Designing a nanobody against a Burkholderia CdiI protein

The binder covers a mostly helical surface, edged by loops, where hydrophobic side chains lie among acidic and polar ones. This surface belongs to a CdiI immunity protein domain-containing protein from Burkholderia. All structures and binding effects here are computed, and none has been measured.

Target sequence: MDTKHVELDQFISIYFGQDFDLFGNTIPEIVADYVSSSTEAERKKLLFDIDEFISLHPTDMEDAFENQFGKWFGVDLWGHTAKSFLEEIKRLLP

Starting nanobody: QVQLVESGGGPVEAGGSLRLSCAASGRTDDIKYMAWFRQAPGKEREFLSVLNWNTGRTSIADSVKGRFTMSRDPAKITVYLQMNGLKPEDTAVYYCAAASNPGSLLYYPGSDGADWGQGTQVTVSS

The two are predicted to dock like this:
């Protein structure tokens, strides 16, 4: 199925990629840097993408997240599941 | 727009050092990230380093880690690339870039979302 979550994909790839420590060492620090360098429209699109991802994967979220991001992004290494990670990002967005 | 002027390039013998500078002017309020790239003849542009302007944090490409260091001077709105242990393989045109969004430098390099300098030539002889 079409899983184009462009802003979510770019967000994870940039801020939680190999250069994550450019932005901070904790999820709150990294998200604060994203907020300082993004527009309101970008932040609203990110929230929409997160909500849409969650709604499309009510029973398979962890597998879907792993299939899309797991080759390079170890969400468990950040102390989270896919669900808890996405909800933490939402909590930190203004 | 932001104008970026690189300097400090030139010929150098293998094993030598150079310090490149990139001074920013114009609408510098929008700068959040500055970066160094290089392009050797016949090769794609290669990311080297990026600096978070607000915090001073940097990231360095693995290929040059331990030899190249990026730093800034906020008073002069200038970033530097210190290059040590230079090799003939480092011969390239070195470019400075600036952006308000890190994606323009880390995800879509060469996109319209960044301002670029004209480059400075570094030539490392054996």
């Amino acid at each position: 199925m079409d899983t184009k979550h462009v802003e979510l994909d770019q967000f994870i790839s940039i801020y939680f990629g190999q250069d994550f420590d450019l932005f901070g060492n904790t999820i709150p620090e990294i998200v604060a840097d994203y907020v300082s360098s993004s527009t309101e429209a970008e932040r609203k699109k990110l929230l929409f993408d997160i909500d849409e991802f969650i709604s499309l994967h009510p029973t398979d979220m962890e597998d879907a997240f792993e299939n899309q991001f797991g080759k390079w992004f170890g969400v468990d290494l950040w102390g989270h599941t896919a669900k808890s990670f996405l909800e933490e990002i939402k909590r930190l967005l203004p | 727009q932001v104008q970026l002027v690189e300097s400090g390039g030139g010929p150098v013998e293998a094993g030598g050092s150079l310090r490149l500078s990139c001074a920013a002017s114009g609408r510098t309020d929008d700068i959040k990230y500055m970066a160094w790239f290089r392009q050797a003849p016949g090769k794609e542009r290669e990311f080297l380093s990026v600096l978070n302007w607000n915090t001073g944090r940097t990231s360095i490409a693995d290929s040059v880690k331990g030899r190249f260091t990026m730093s800034r001077d906020p008073a002069k709105i200038t970033v530097y690339l210190q290059m040590n242990g230079l090799k003939p393989e480092d011969t390239a045109v070195y470019y400075c870039a600036a952006a308000s969004n890190p994606g323009s430098l880390l995800y879509y390099p060469g996109s319209d979302g960044a301002d670029w300098g004209q480059g400075t030539q570094v030539t490392v002889s054996s």

Numbering runs sequentially along each chain, without an antibody scheme. Every mutation is in the nanobody, and each variant is built on the running best and compared with it.

What happens with Lys32 to Tyr, Thr58 to Glu and Ser100 to Tyr? Result: the variant ranks far lower, with no reliable pose. Lys32, in CDR1, had hydrogen-bonded to the backbone of target Ser36, while the other two only grazed the target. No single mutation can be blamed.

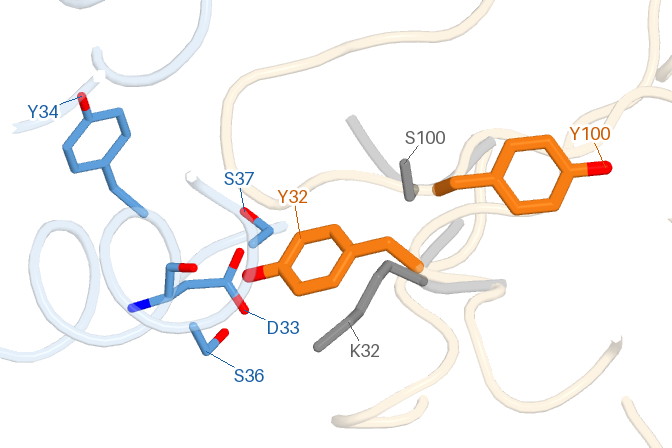
Lys32 to Tyr and Ser100 to Tyr, laid onto the earlier pose near target Ser36 and Ser37, with old side chains gray, new ones orange and target residues blue. The close-ups each come from a single predicted structure, whose polar contacts are dashed; the text counts only contacts that most of the models share.

How does Tyr107 to Ile, in CDR3, fare? Result: the ranking is about level. Tyrosine rests against target Ser13 and Ile14, and isoleucine keeps only Ile14, so the ring seems dispensable. The starting design stays.

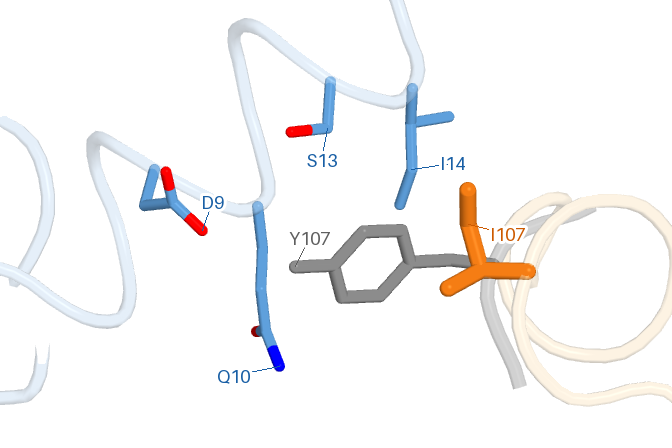
Tyr107 to Ile beside target Ser13 and Ile14.

What about Lys32 to Arg, Asn52 to Arg and Gly103 to Lys? Result: the modelled interaction gets weaker. Arg32 hydrogen-bonds to target Ser36 and Ser37, and Lys103 reaches Glu7, Glu42 and Gln10. Arg52 forms a salt bridge with target Asp33 but loses asparagine's hydrogen bond to the Leu22 backbone, and binder Arg57 leaves target Gly24. These losses may outweigh the gains.

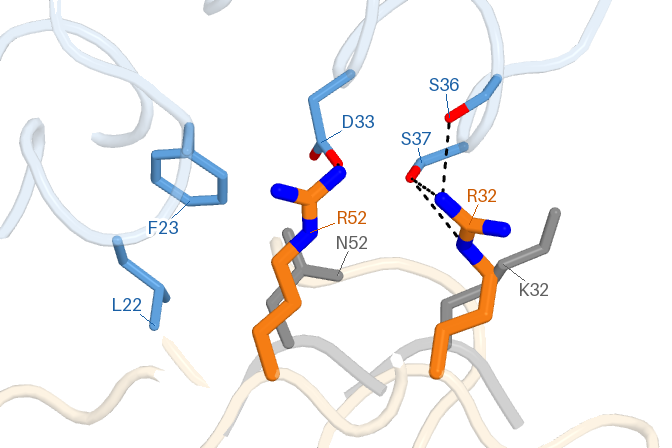
Asn52 to Arg and Lys32 to Arg near target Leu22, Asp33, Ser36 and Ser37.

What does Leu106 to Val do in CDR3? Result: it ranks worse. Leucine lies against target Asp19 and Phe23, whereas the shorter valine reaches only Asp19. Lost hydrophobic contact is the likely cost.

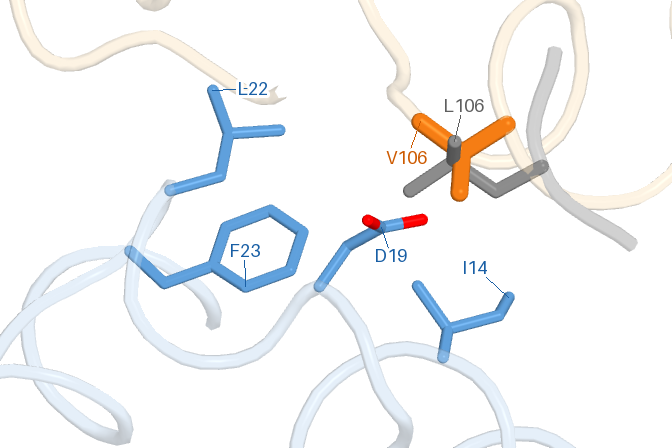
Leu106 to Val near target Asp19 and Phe23.

And Lys32 to Arg, Ser59 to Tyr and Tyr108 to Arg? Result: the ranking falls sharply, and no pose is dependable. Ser59, in CDR2, had hydrogen-bonded to target Asp19, and Tyr108 had brushed Gln10. A ring may crowd the serine's place, though nothing isolates that effect.

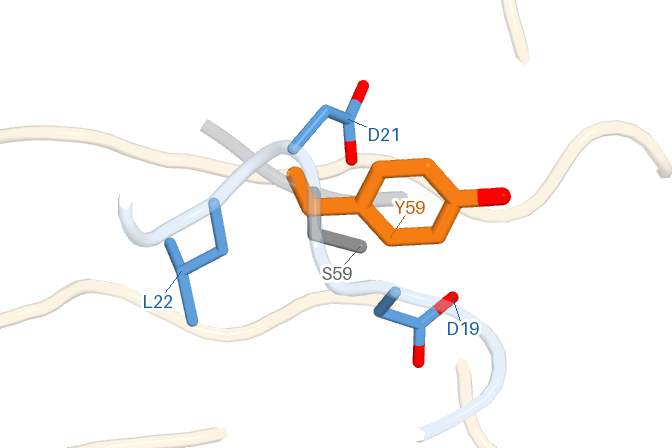
Ser59 to Tyr near target Asp19, Asp21 and Leu22.

What follows from Tyr33 to Glu, Arg57 to His and Pro102 to Val? Result: this variant ranks far worse, its placement uncertain. Tyr33 had covered target Leu22 and Phe23, Arg57 had bonded to the Asp21 backbone, and Pro102 had nestled against Ile14, Tyr15 and Phe23. All three CDRs change at once, so the cause stays open.

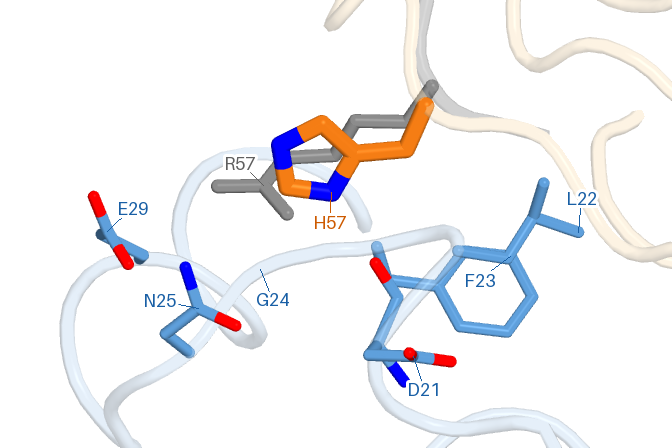
Arg57 to His near target Asp21, Leu22 and Gly24.

How about Asn52 to Ile, Arg57 to Ser and Pro102 to Leu? Result: it ranks much lower, without a trustworthy pose. Isoleucine cannot make asparagine's side-chain hydrogen bonds, serine lacks arginine's reach, and leucine lacks proline's rigidity. Any of these could matter.

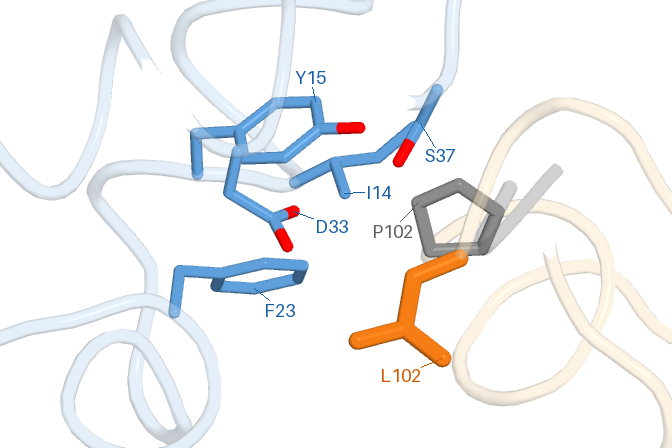
Pro102 to Leu near target Ile14, Tyr15 and Phe23.

What does Gly103 to Arg do alone? Result: the modelled interaction gets stronger. This CDR3 glycine only skimmed target Ile14, while arginine forms a salt bridge with Glu7 and a hydrogen bond to Gln10. A long, positive side chain appears to suit this acidic edge, and the variant becomes the running best.

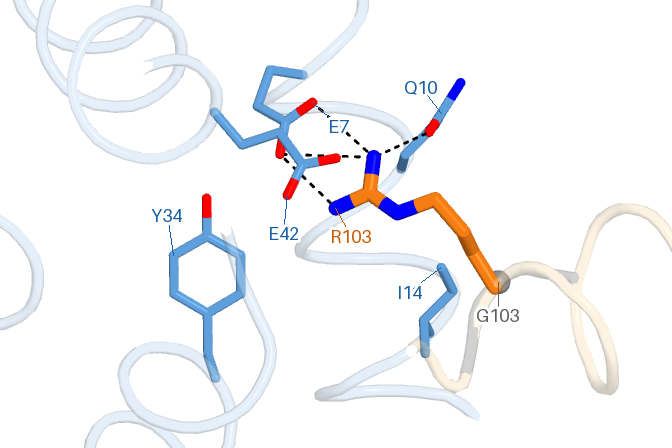
Gly103 to Arg near target Glu7, Gln10 and Glu42.

And Asn52 to Arg alone, in CDR2? Result: it ranks far lower. Arginine pairs with target Asp33, and binder Arg103 gains Glu42, but the bond to the Leu22 backbone disappears, as does binder Arg57's contact with Gly24. The compact asparagine's fit seems worth more than added charge.

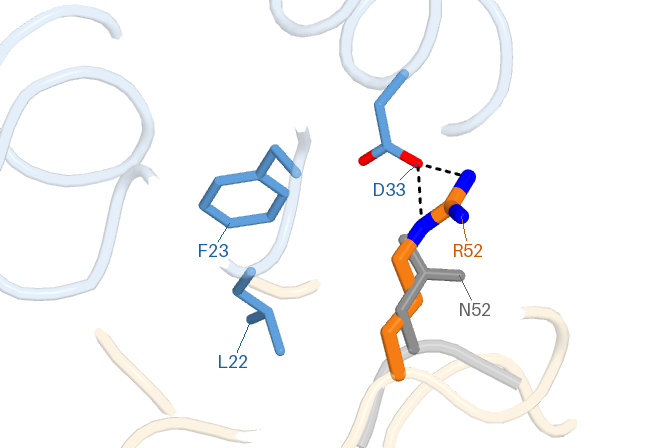
Asn52 to Arg beside target Leu22, Phe23 and Asp33.

What comes of Tyr33 to Gly, Ser100 to Asp and Leu106 to Arg? Result: the variant ranks worse. The pose shifts, Gly33 holds no lasting contact, and Asp100 still only grazes target Ser37. Arg106, replacing a leucine that by now touches the target lightly, pairs with Asp19. Binder Arg57 and Arg103 find new hydrogen bonds, but Pro102 leaves target Ile14 and Tyr15, suggesting that polar gains do not repay lost packing.

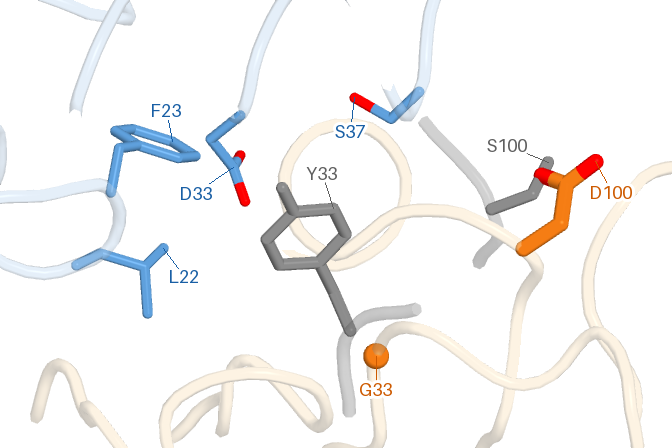
Tyr33 to Gly and Ser100 to Asp near target Leu22, Phe23 and Ser37.

What of Asn52 to Arg, Arg103 to Ala and Ser104 to Tyr? Result: the ranking drops steeply, and no reliable pose emerges. Arg52 was already costly alone, and alanine cannot keep the salt bridge to target Glu7. Ser104 had no regular contact, and its mutation cannot be judged in this company.

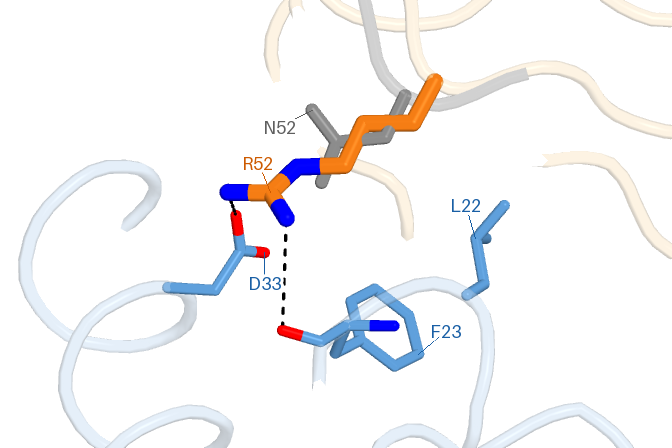
Asn52 to Arg near target Leu22 and Asp33.

How does Tyr33 to Arg fare? Result: it ranks far worse, with no convincing placement. Tyrosine had hydrogen-bonded to target Asp33 while covering Leu22 and Phe23. Arginine could in principle pair with the acid, but is probably a poor partner for the hydrophobic pair.

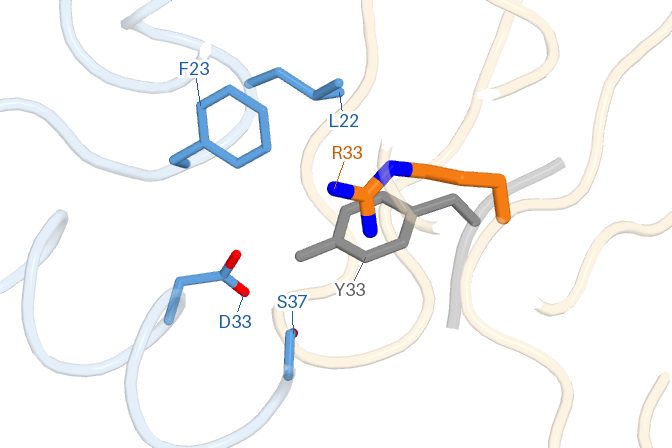
Tyr33 to Arg near target Leu22, Phe23 and Asp33.

What does Tyr107 to Gln do? Result: the ranking hardly moves. In the running best, tyrosine hydrogen-bonds to target Asp9 and lies against Gln10, Ser13 and Ile14. Glutamine keeps none of this consistently, so those contacts seem to contribute little, and the running best stays.

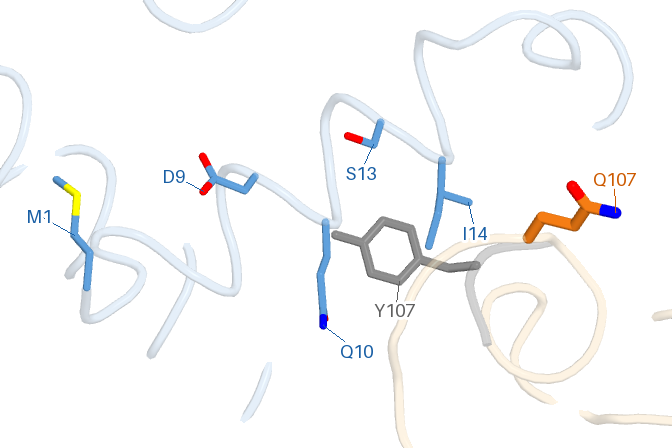
Tyr107 to Gln near target Asp9, Gln10, Ser13 and Ile14.

What about Tyr33 to Phe, Asn54 to Lys and Tyr107 to Leu? Result: the variant ranks higher. Phe33 still covers target Leu22 and Phe23 without the hydrogen bond to Asp33, and Leu107 rests on Gln10 and Ile14. Position 54, in CDR2, has no persistent contact before or after, although a positive charge may suit an acidic target. Credit cannot be divided, and all three carry forward.

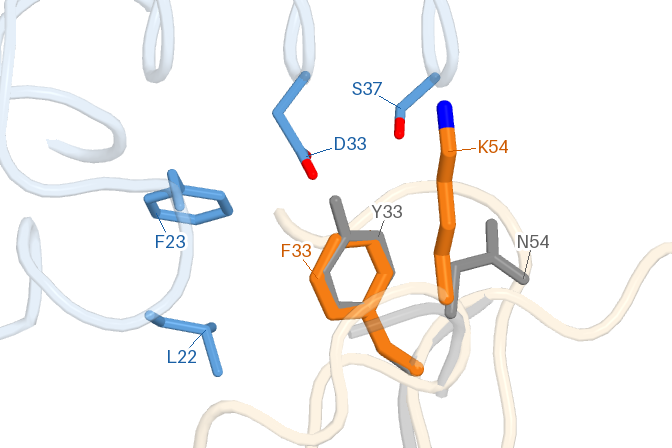
Tyr33 to Phe and Asn54 to Lys, with target Leu22, Phe23 and Asp33.

And Phe33 to Asp, Arg57 to Lys and Arg103 to Pro? Result: it ranks much worse, and the pose is unresolved. Aspartate replaces the ring on target Leu22 and Phe23, proline cannot bridge to Glu7, and lysine may not reproduce Arg57's hold on the Asp21 backbone and, by now, Glu29. Each is a plausible cost.

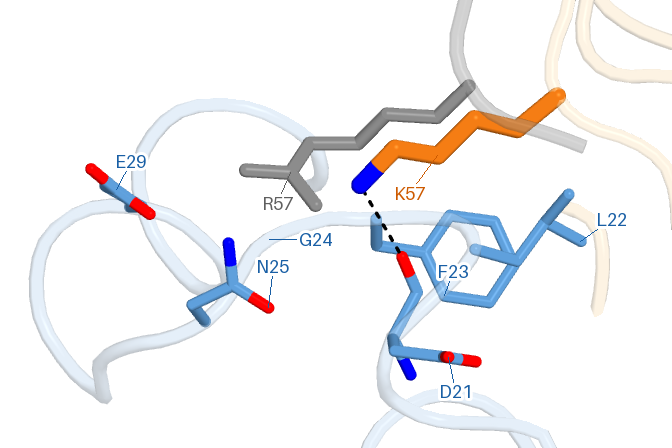
Arg57 to Lys near target Asp21, Gly24 and Glu29.

What does Ser104 to Tyr do alone, in CDR3? Result: the modelled interaction strengthens. Neither side chain keeps in contact with the target, so direct contacts do not explain the gain. Binder Asn101 acquires a hydrogen bond to the backbone of target Ser37, perhaps through a change in loop shape. The mutation is kept.

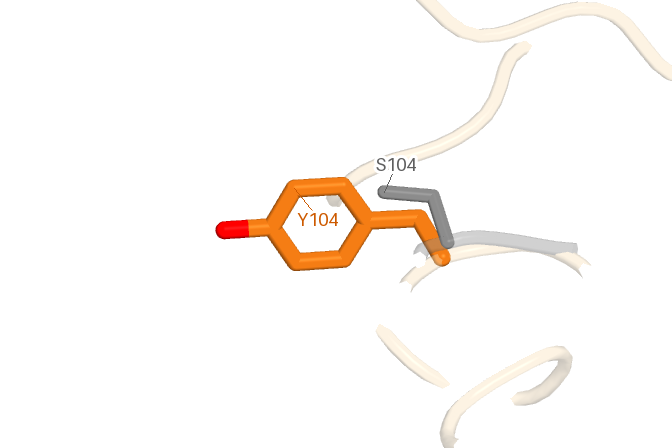
Ser104 to Tyr, with no target residue close enough to be drawn.

That variant is the overall best. It ranks far higher than the start, with a confidently predicted interface, and carries Tyr33 to Phe, Asn54 to Lys, Gly103 to Arg, Ser104 to Tyr and Tyr107 to Leu.

Final nanobody: QVQLVESGGGPVEAGGSLRLSCAASGRTDDIKFMAWFRQAPGKEREFLSVLNWKTGRTSIADSVKGRFTMSRDPAKITVYLQMNGLKPEDTAVYYCAAASNPRYLLLYPGSDGADWGQGTQVTVSS

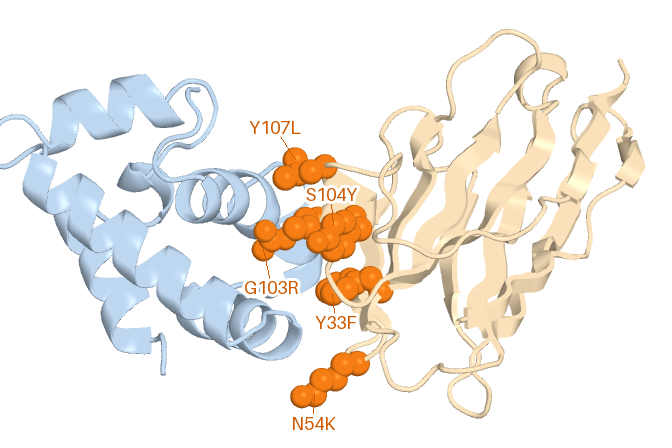
The final complex, with the target pale blue, the binder pale orange and side chains that differ from the start as orange spheres.

What does this target want from a binder? The predictions favor covering its Ile14, Tyr15, Leu22 and Phe23 with hydrophobic side chains, here an aromatic ring at binder position 33 and proline at 102. Around these, they favor a compact asparagine at 52 for the target's Leu22 backbone and Asp33, and arginine at 103 for its Glu7 and Gln10. Binder Arg57 and Ser59 hold the target's Asp21 backbone, Glu29 and Asp19, though they, like Pro102, were only mutated in groups. Tyrosine at 104 seems to help indirectly, and position 107 tolerates varied side chains.

The predictions disfavor charge or glycine at 33, arginine at 52, and shortening Leu106 to valine. Even on this acidic surface, they favor a new salt bridge only where it leaves the existing packing and backbone hydrogen bonds intact.